# Designing a minibinder for dephospho-CoA kinase

The target is dephospho-CoA kinase from Coriobacteriaceae.

Target sequence: MFTVFVLGNIASGKSTACRYLESHGAMLIDLDELAKSLYVPVSDIVNALAEEFGWDILDEEGGVRRNILASRAFVSPDAVARLNSIVHPVLVEQLSLRILDPVCCTVSSPRYPFAAVEVSAPTGFEDAFGLADEIMVVSAPLAVRRERAIHRGMEPSDFDARCACQPDESSLCRLATTVIDNAAGDNTLFEQLDAWLARHGLMDATNKGATDA

Starting binder: MLEELRELYLNFFKARDPVVYEAAKKAFESLIEEYKDLDEEEKEEKLKEAAQQMYYAYAFLVE

Every structure and binding outcome here is a computational prediction, not a measurement.

1. The binder's last residue, E63, makes a backbone hydrogen bond to target K36. Does E63G help or hurt? It is predicted to help a great deal, and this mutant becomes the running best. G63 only grazes K36, and binder V20 loses contact with target A70, so the contacts don't explain the gain. A flexible end without an acidic side chain may simply fit better.

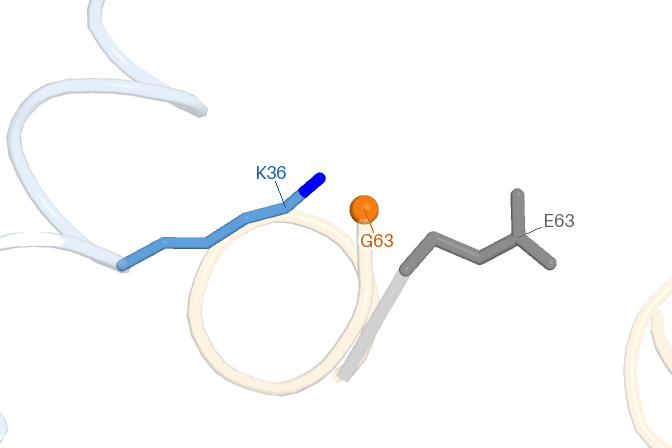
E63G near target K36, with the old side chain in gray, the new residue in orange and the target in blue. The close-ups each come from a single predicted structure, whose polar contacts are dashed; a bond that most other predictions lack is treated as absent in the text.

2. Next door in helix 3, binder V62 now makes a backbone hydrogen bond to target K36. How does V62L change binding? It erodes predicted binding, so valine stays. Leucine lies against target A70 and F74 instead, and binder Q52 parts from target C165. Accommodating the longer side chain may shift the end of the helix.

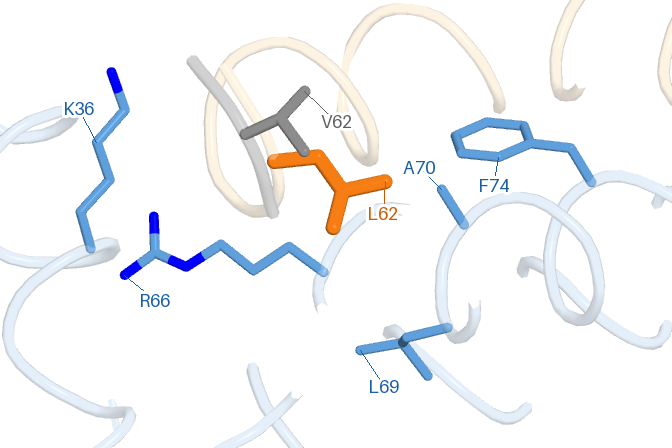
V62L with target K36, R66, L69, A70 and F74.

3. In helix 3, binder Q53 skims target P77, V80, A81 and N84, while binder F60 rests against target L31, A35 and L91. Say we introduce Q53W and F60L together: gain, loss or no real change? A predicted loss, and neither is kept. W53 meets target N84 and G124. L60 contacts target V87 and makes a backbone hydrogen bond to target Y39. Taking the phenyl ring off its hydrophobic patch is a plausible cost, but either substitution could be responsible.

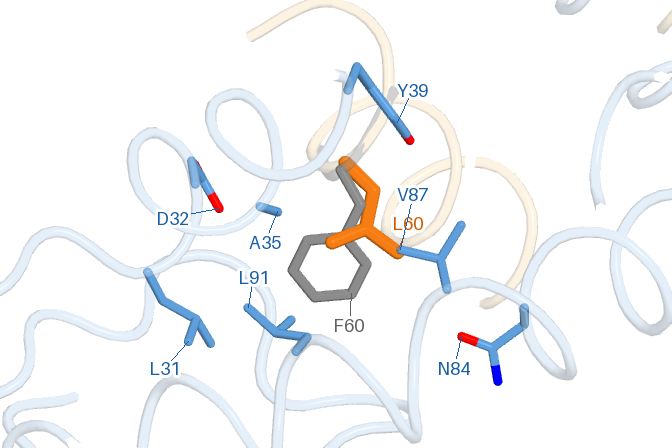
F60L with target residues including L31, A35, Y39, V87 and L91.

4. Binder A23, in helix 2, sits against target F74 and V75. Does A23M compromise binding relative to the running best? Yes, the prediction is worse, and alanine stays. Methionine touches target S71 and F74, but both it and binder A27 lose V75. Despite added contacts near the binder's C-terminus, the extra bulk probably keeps helix 2 from seating closely.

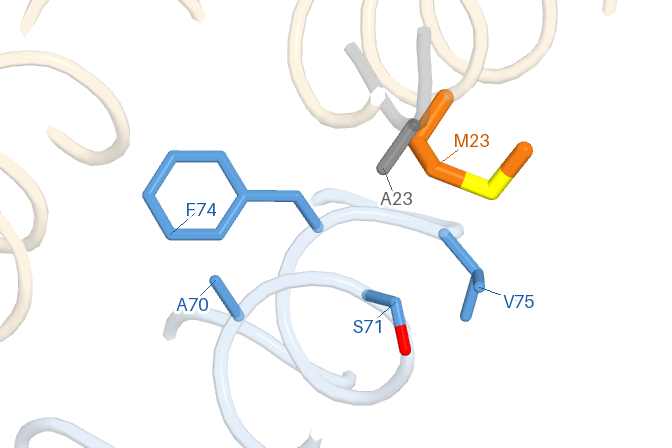
A23M with target A70, S71, F74 and V75.

5. In helix 1, binder Y9 leans on target A164 and C165. Would Y9I make the binder worse or better? Neither, by prediction, so tyrosine remains. Isoleucine keeps the A164 contact, while binder F12 and A51 pick up C165. The aromatic ring appears dispensable when another hydrophobic side chain takes its place.

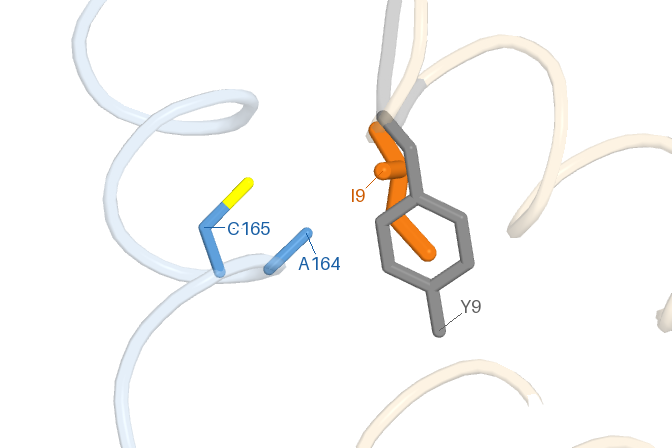
Y9I beside target A164 and C165.

6. Binder A57, in helix 3, touches target F74. Does A57Y help or hurt? It hurts modelled binding and is dropped. Tyrosine keeps F74, reaches target V80 and hydrogen-bonds to target N84. However, binder M54 loses V80 and binder Y56 loses N84, suggesting that the large ring gains its contacts by displacing its neighbors.

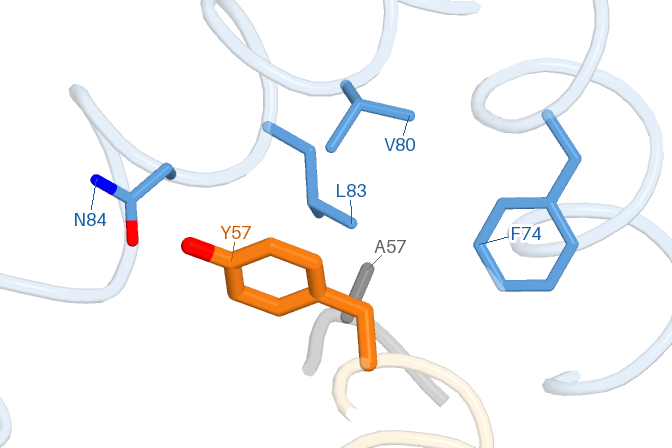
A57Y with target F74, V80, L83 and N84.

7. Binder R16, in helix 1, forms a salt bridge with target D158 while lying near the similarly charged target R162. What does R16S do to binding? It weakens predicted binding, so arginine stays. Serine finds no lasting contact with the target. The salt bridge seems to be worth more than any relief from repulsion by R162.

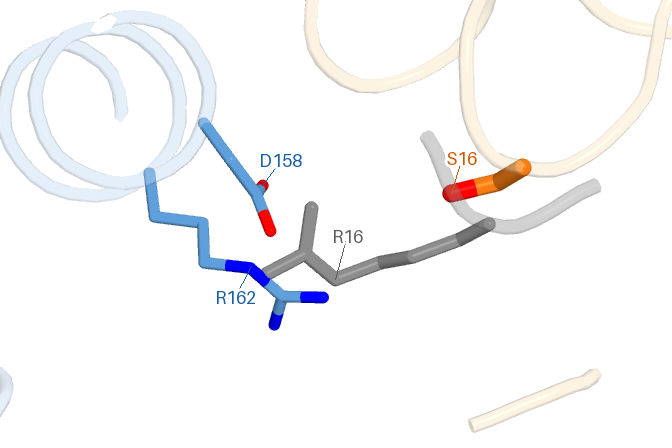
R16S with target D158 and R162.

8. Binder Y58, in helix 3, lies against target F74. Say we build in Y58I: gain, loss or no real change? A large predicted loss, and tyrosine is retained. Isoleucine still touches F74, but binder A23 loses that contact and binder R16 loses its salt bridge, while binder D17 and V20 meet target N67. Replacing the broad ring with a short, branched side chain may reposition the binder well beyond this site.

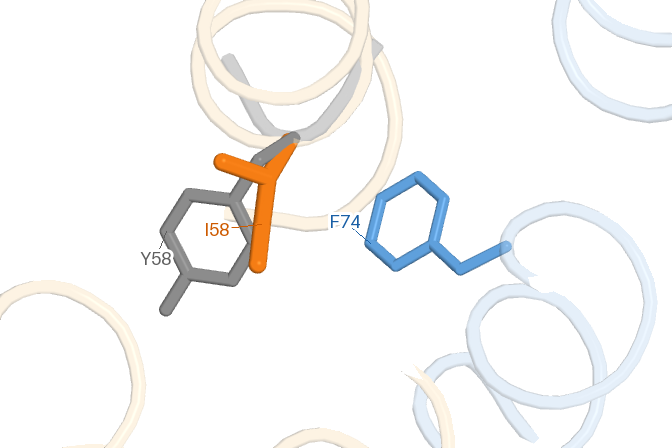
Y58I beside target F74.

9. Binder A51, also in helix 3, just brushes target C165. Does A51K compromise binding? Yes, severely in the prediction, so it is discarded. Lysine contacts C165 and hydrogen-bonds to the backbone of target A164. Meanwhile binder L8 loses target D160 and A161, and binder Y9 loses A164. The long, charged side chain probably crowds helix 1 away from this stretch.

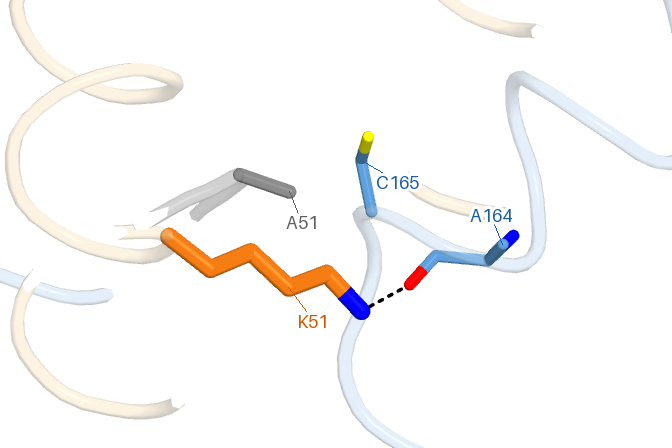
A51K with target A164 and C165.

10. Binder Y9 still contacts target A164 and C165. Would Y9P make the binder worse or better? Far worse, as computed, and the running best stands. Proline keeps A164, just as isoleucine did, so local contacts don't explain the difference. The likelier cause is the backbone: proline lacks the amide hydrogen that a helix uses for bonding and may distort helix 1.

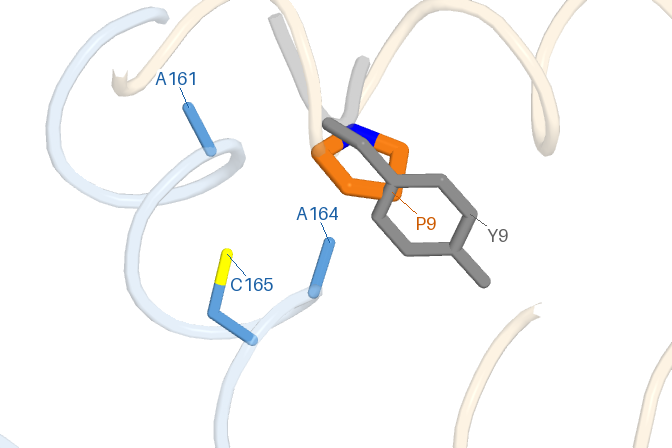
Y9P with target A161, A164 and C165.

11. Back at binder R16, paired with target D158 and close to target R162, does R16I help or hurt? It hurts predicted binding badly and is rejected. Isoleucine holds no stable target contact, and new contacts from binder Y55 and Y56 to target A121 don't compensate. Both a small polar and a hydrophobic replacement fall short, which points to the missing salt bridge.

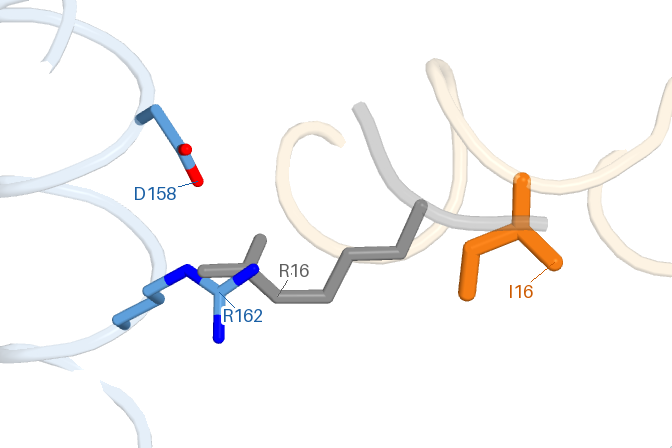
R16I with target D158 and R162.

12. Binder A27, in helix 2, touches target V75, and binder A59, in helix 3, grazes target D32 and A121. How do A27N and A59M together change binding? They boost predicted binding, and both join the running best. N27 lies along target F74 through P77, hydrogen-bonding to the F74 backbone, with a backbone-to-backbone bond to V75 as well. M59 only skims target D32 and K36. Asparagine's amide suits exposed backbone, but neither substitution is tested alone, so the credit can't be assigned.

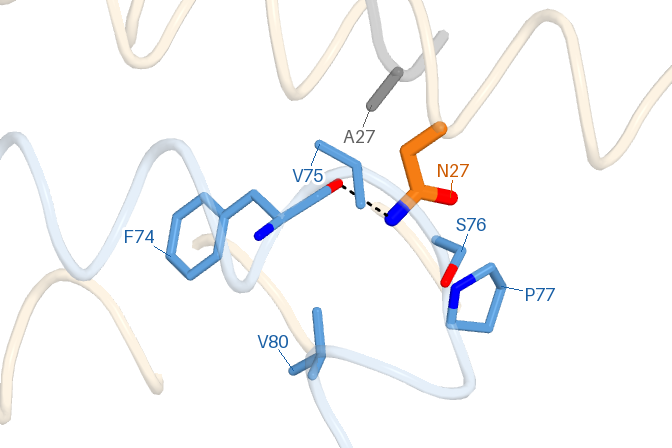
A27N with target F74, V75, S76, P77 and V80.

13. Binder Q53 now hydrogen-bonds to the backbone of target P77 and contacts target V80. Say we put in Q53Y: gain, loss or no real change? A computed loss, so glutamine stays. Tyrosine turns to target T123 and G124, and binder F60 loses target H88 and A121. The ring's new contacts apparently don't repay those given up, including the hydrogen bond.

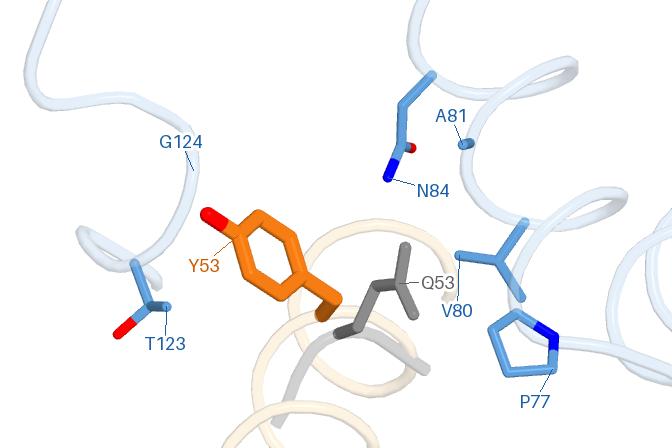
Q53Y with target residues including P77, V80, T123 and G124.

14. Binder Y56, in helix 3, covers the target loop residues A121, P122 and T123. Does Y56S compromise binding relative to the running best? No, it is a predicted improvement and is carried forward. Serine hydrogen-bonds to the backbones of A121 and T123. Binder K48 gains a salt bridge with target D168, although binder Q53 lets go of target P77 and V80. A short polar side chain probably lets the helix approach the loop and bond with it directly.

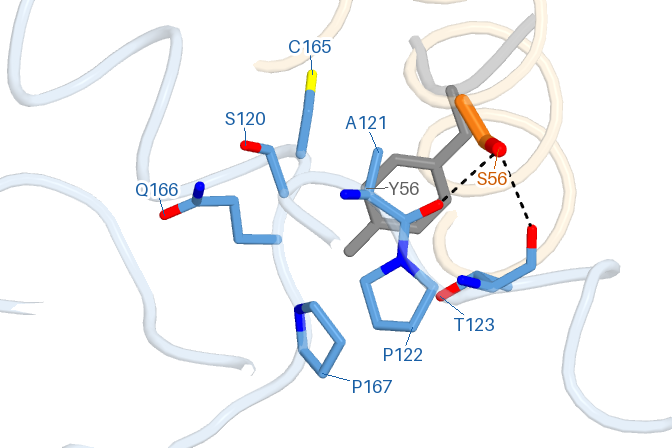
Y56S with target residues including S120, A121, P122 and T123.

15. Binder L8, in helix 1, contacts target A164, and binder V19, in helix 2, contacts target S71. Would L8E plus V19E make the binder worse or better? Neither: predicted binding is about the same, and the pair is not kept. Each glutamate only brushes the old partner, while binder V20 picks up S71. These positions may be peripheral enough for charged side chains to face water.

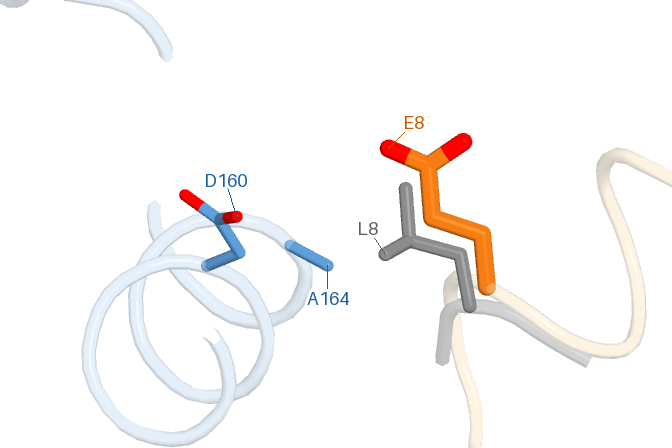
L8E with target D160 and A164.

16. With S56 in place, binder Q53 rests on target T123. Does Q53Y help or hurt in this setting? Neither, according to the prediction, and glutamine remains. Tyrosine again contacts target T123 and G124, with no changes elsewhere. This time it has no hydrogen bond to target P77 to sacrifice, which may explain why the same substitution fares differently.

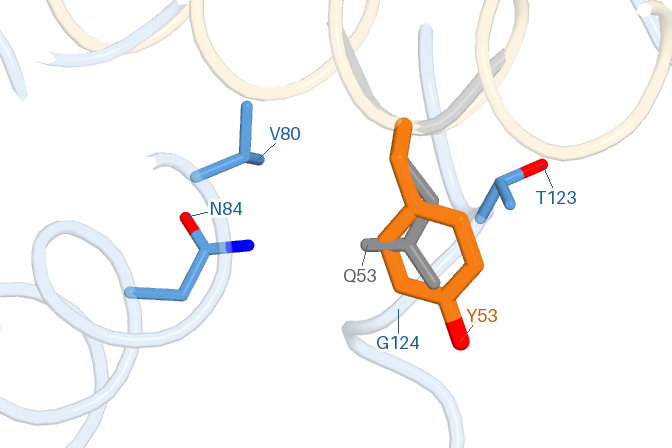
Q53Y with target V80, N84, T123 and G124.

17. Binder K26, in helix 2, lies alongside target V75. How does K26Q change binding? It leaves expected binding essentially as is, so lysine stays. Glutamine keeps V75, and binder Y55 gains a contact with target R162. The valine probably meets the hydrocarbon stem that both side chains share, making the charge unimportant.

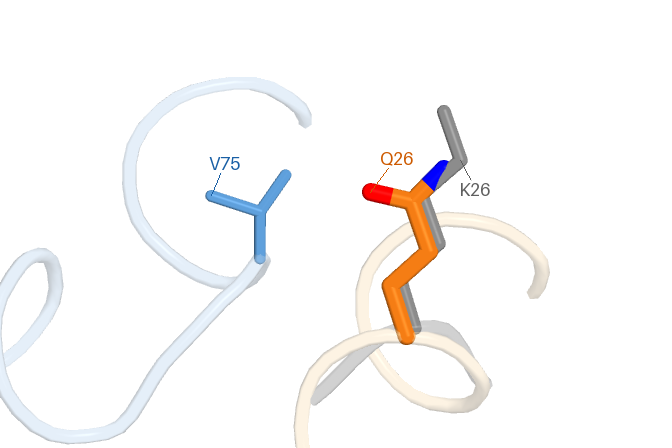
K26Q beside target V75.

The best design overall carries E63G, A27N, A59M and Y56S. It is predicted to bind far better than the start, and its interface is modelled with confidence.

Final binder: MLEELRELYLNFFKARDPVVYEAAKKNFESLIEEYKDLDEEEKEEKLKEAAQQMYSAYMFLVG

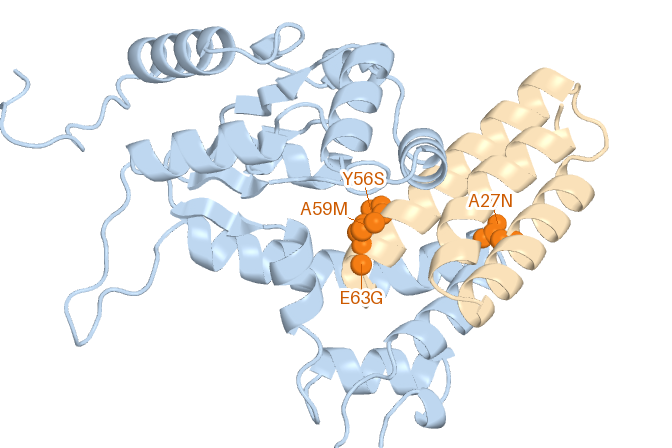
The final complex, with the target in pale blue, the binder in pale orange and the side chains that differ from the start as orange spheres.

The predictions favor a binder that surrounds target F74 with hydrophobic side chains, here binder F13, V20, A23, M54, A57 and Y58. Size matters within this group: positions 23 and 57 do better small, and position 58 does much better with its aromatic ring. Binder F60 and L61 cover more hydrophobic surface, including target L31, A35, Y39 and L91, though neither is tested alone.

Around that core, the favored design has well-placed polar groups. Binder R16 pairs with target D158, and a small hydroxyl side chain at binder position 56 bonds to the backbone of target A121 and T123. Binder N27, whose benefit is seen only together with M59, bonds to the target backbone from F74 to S76. At the binder's C-terminus, valine is preferred to leucine at 62, and glycine is strongly preferred to glutamate at 63.

The predictions argue against removing binder R16, putting proline at position 9, or adding bulk at 23, 51 or 57. A larger side chain can gain contacts of its own while costing its neighbors theirs, so judge each substitution by what happens across the whole interface.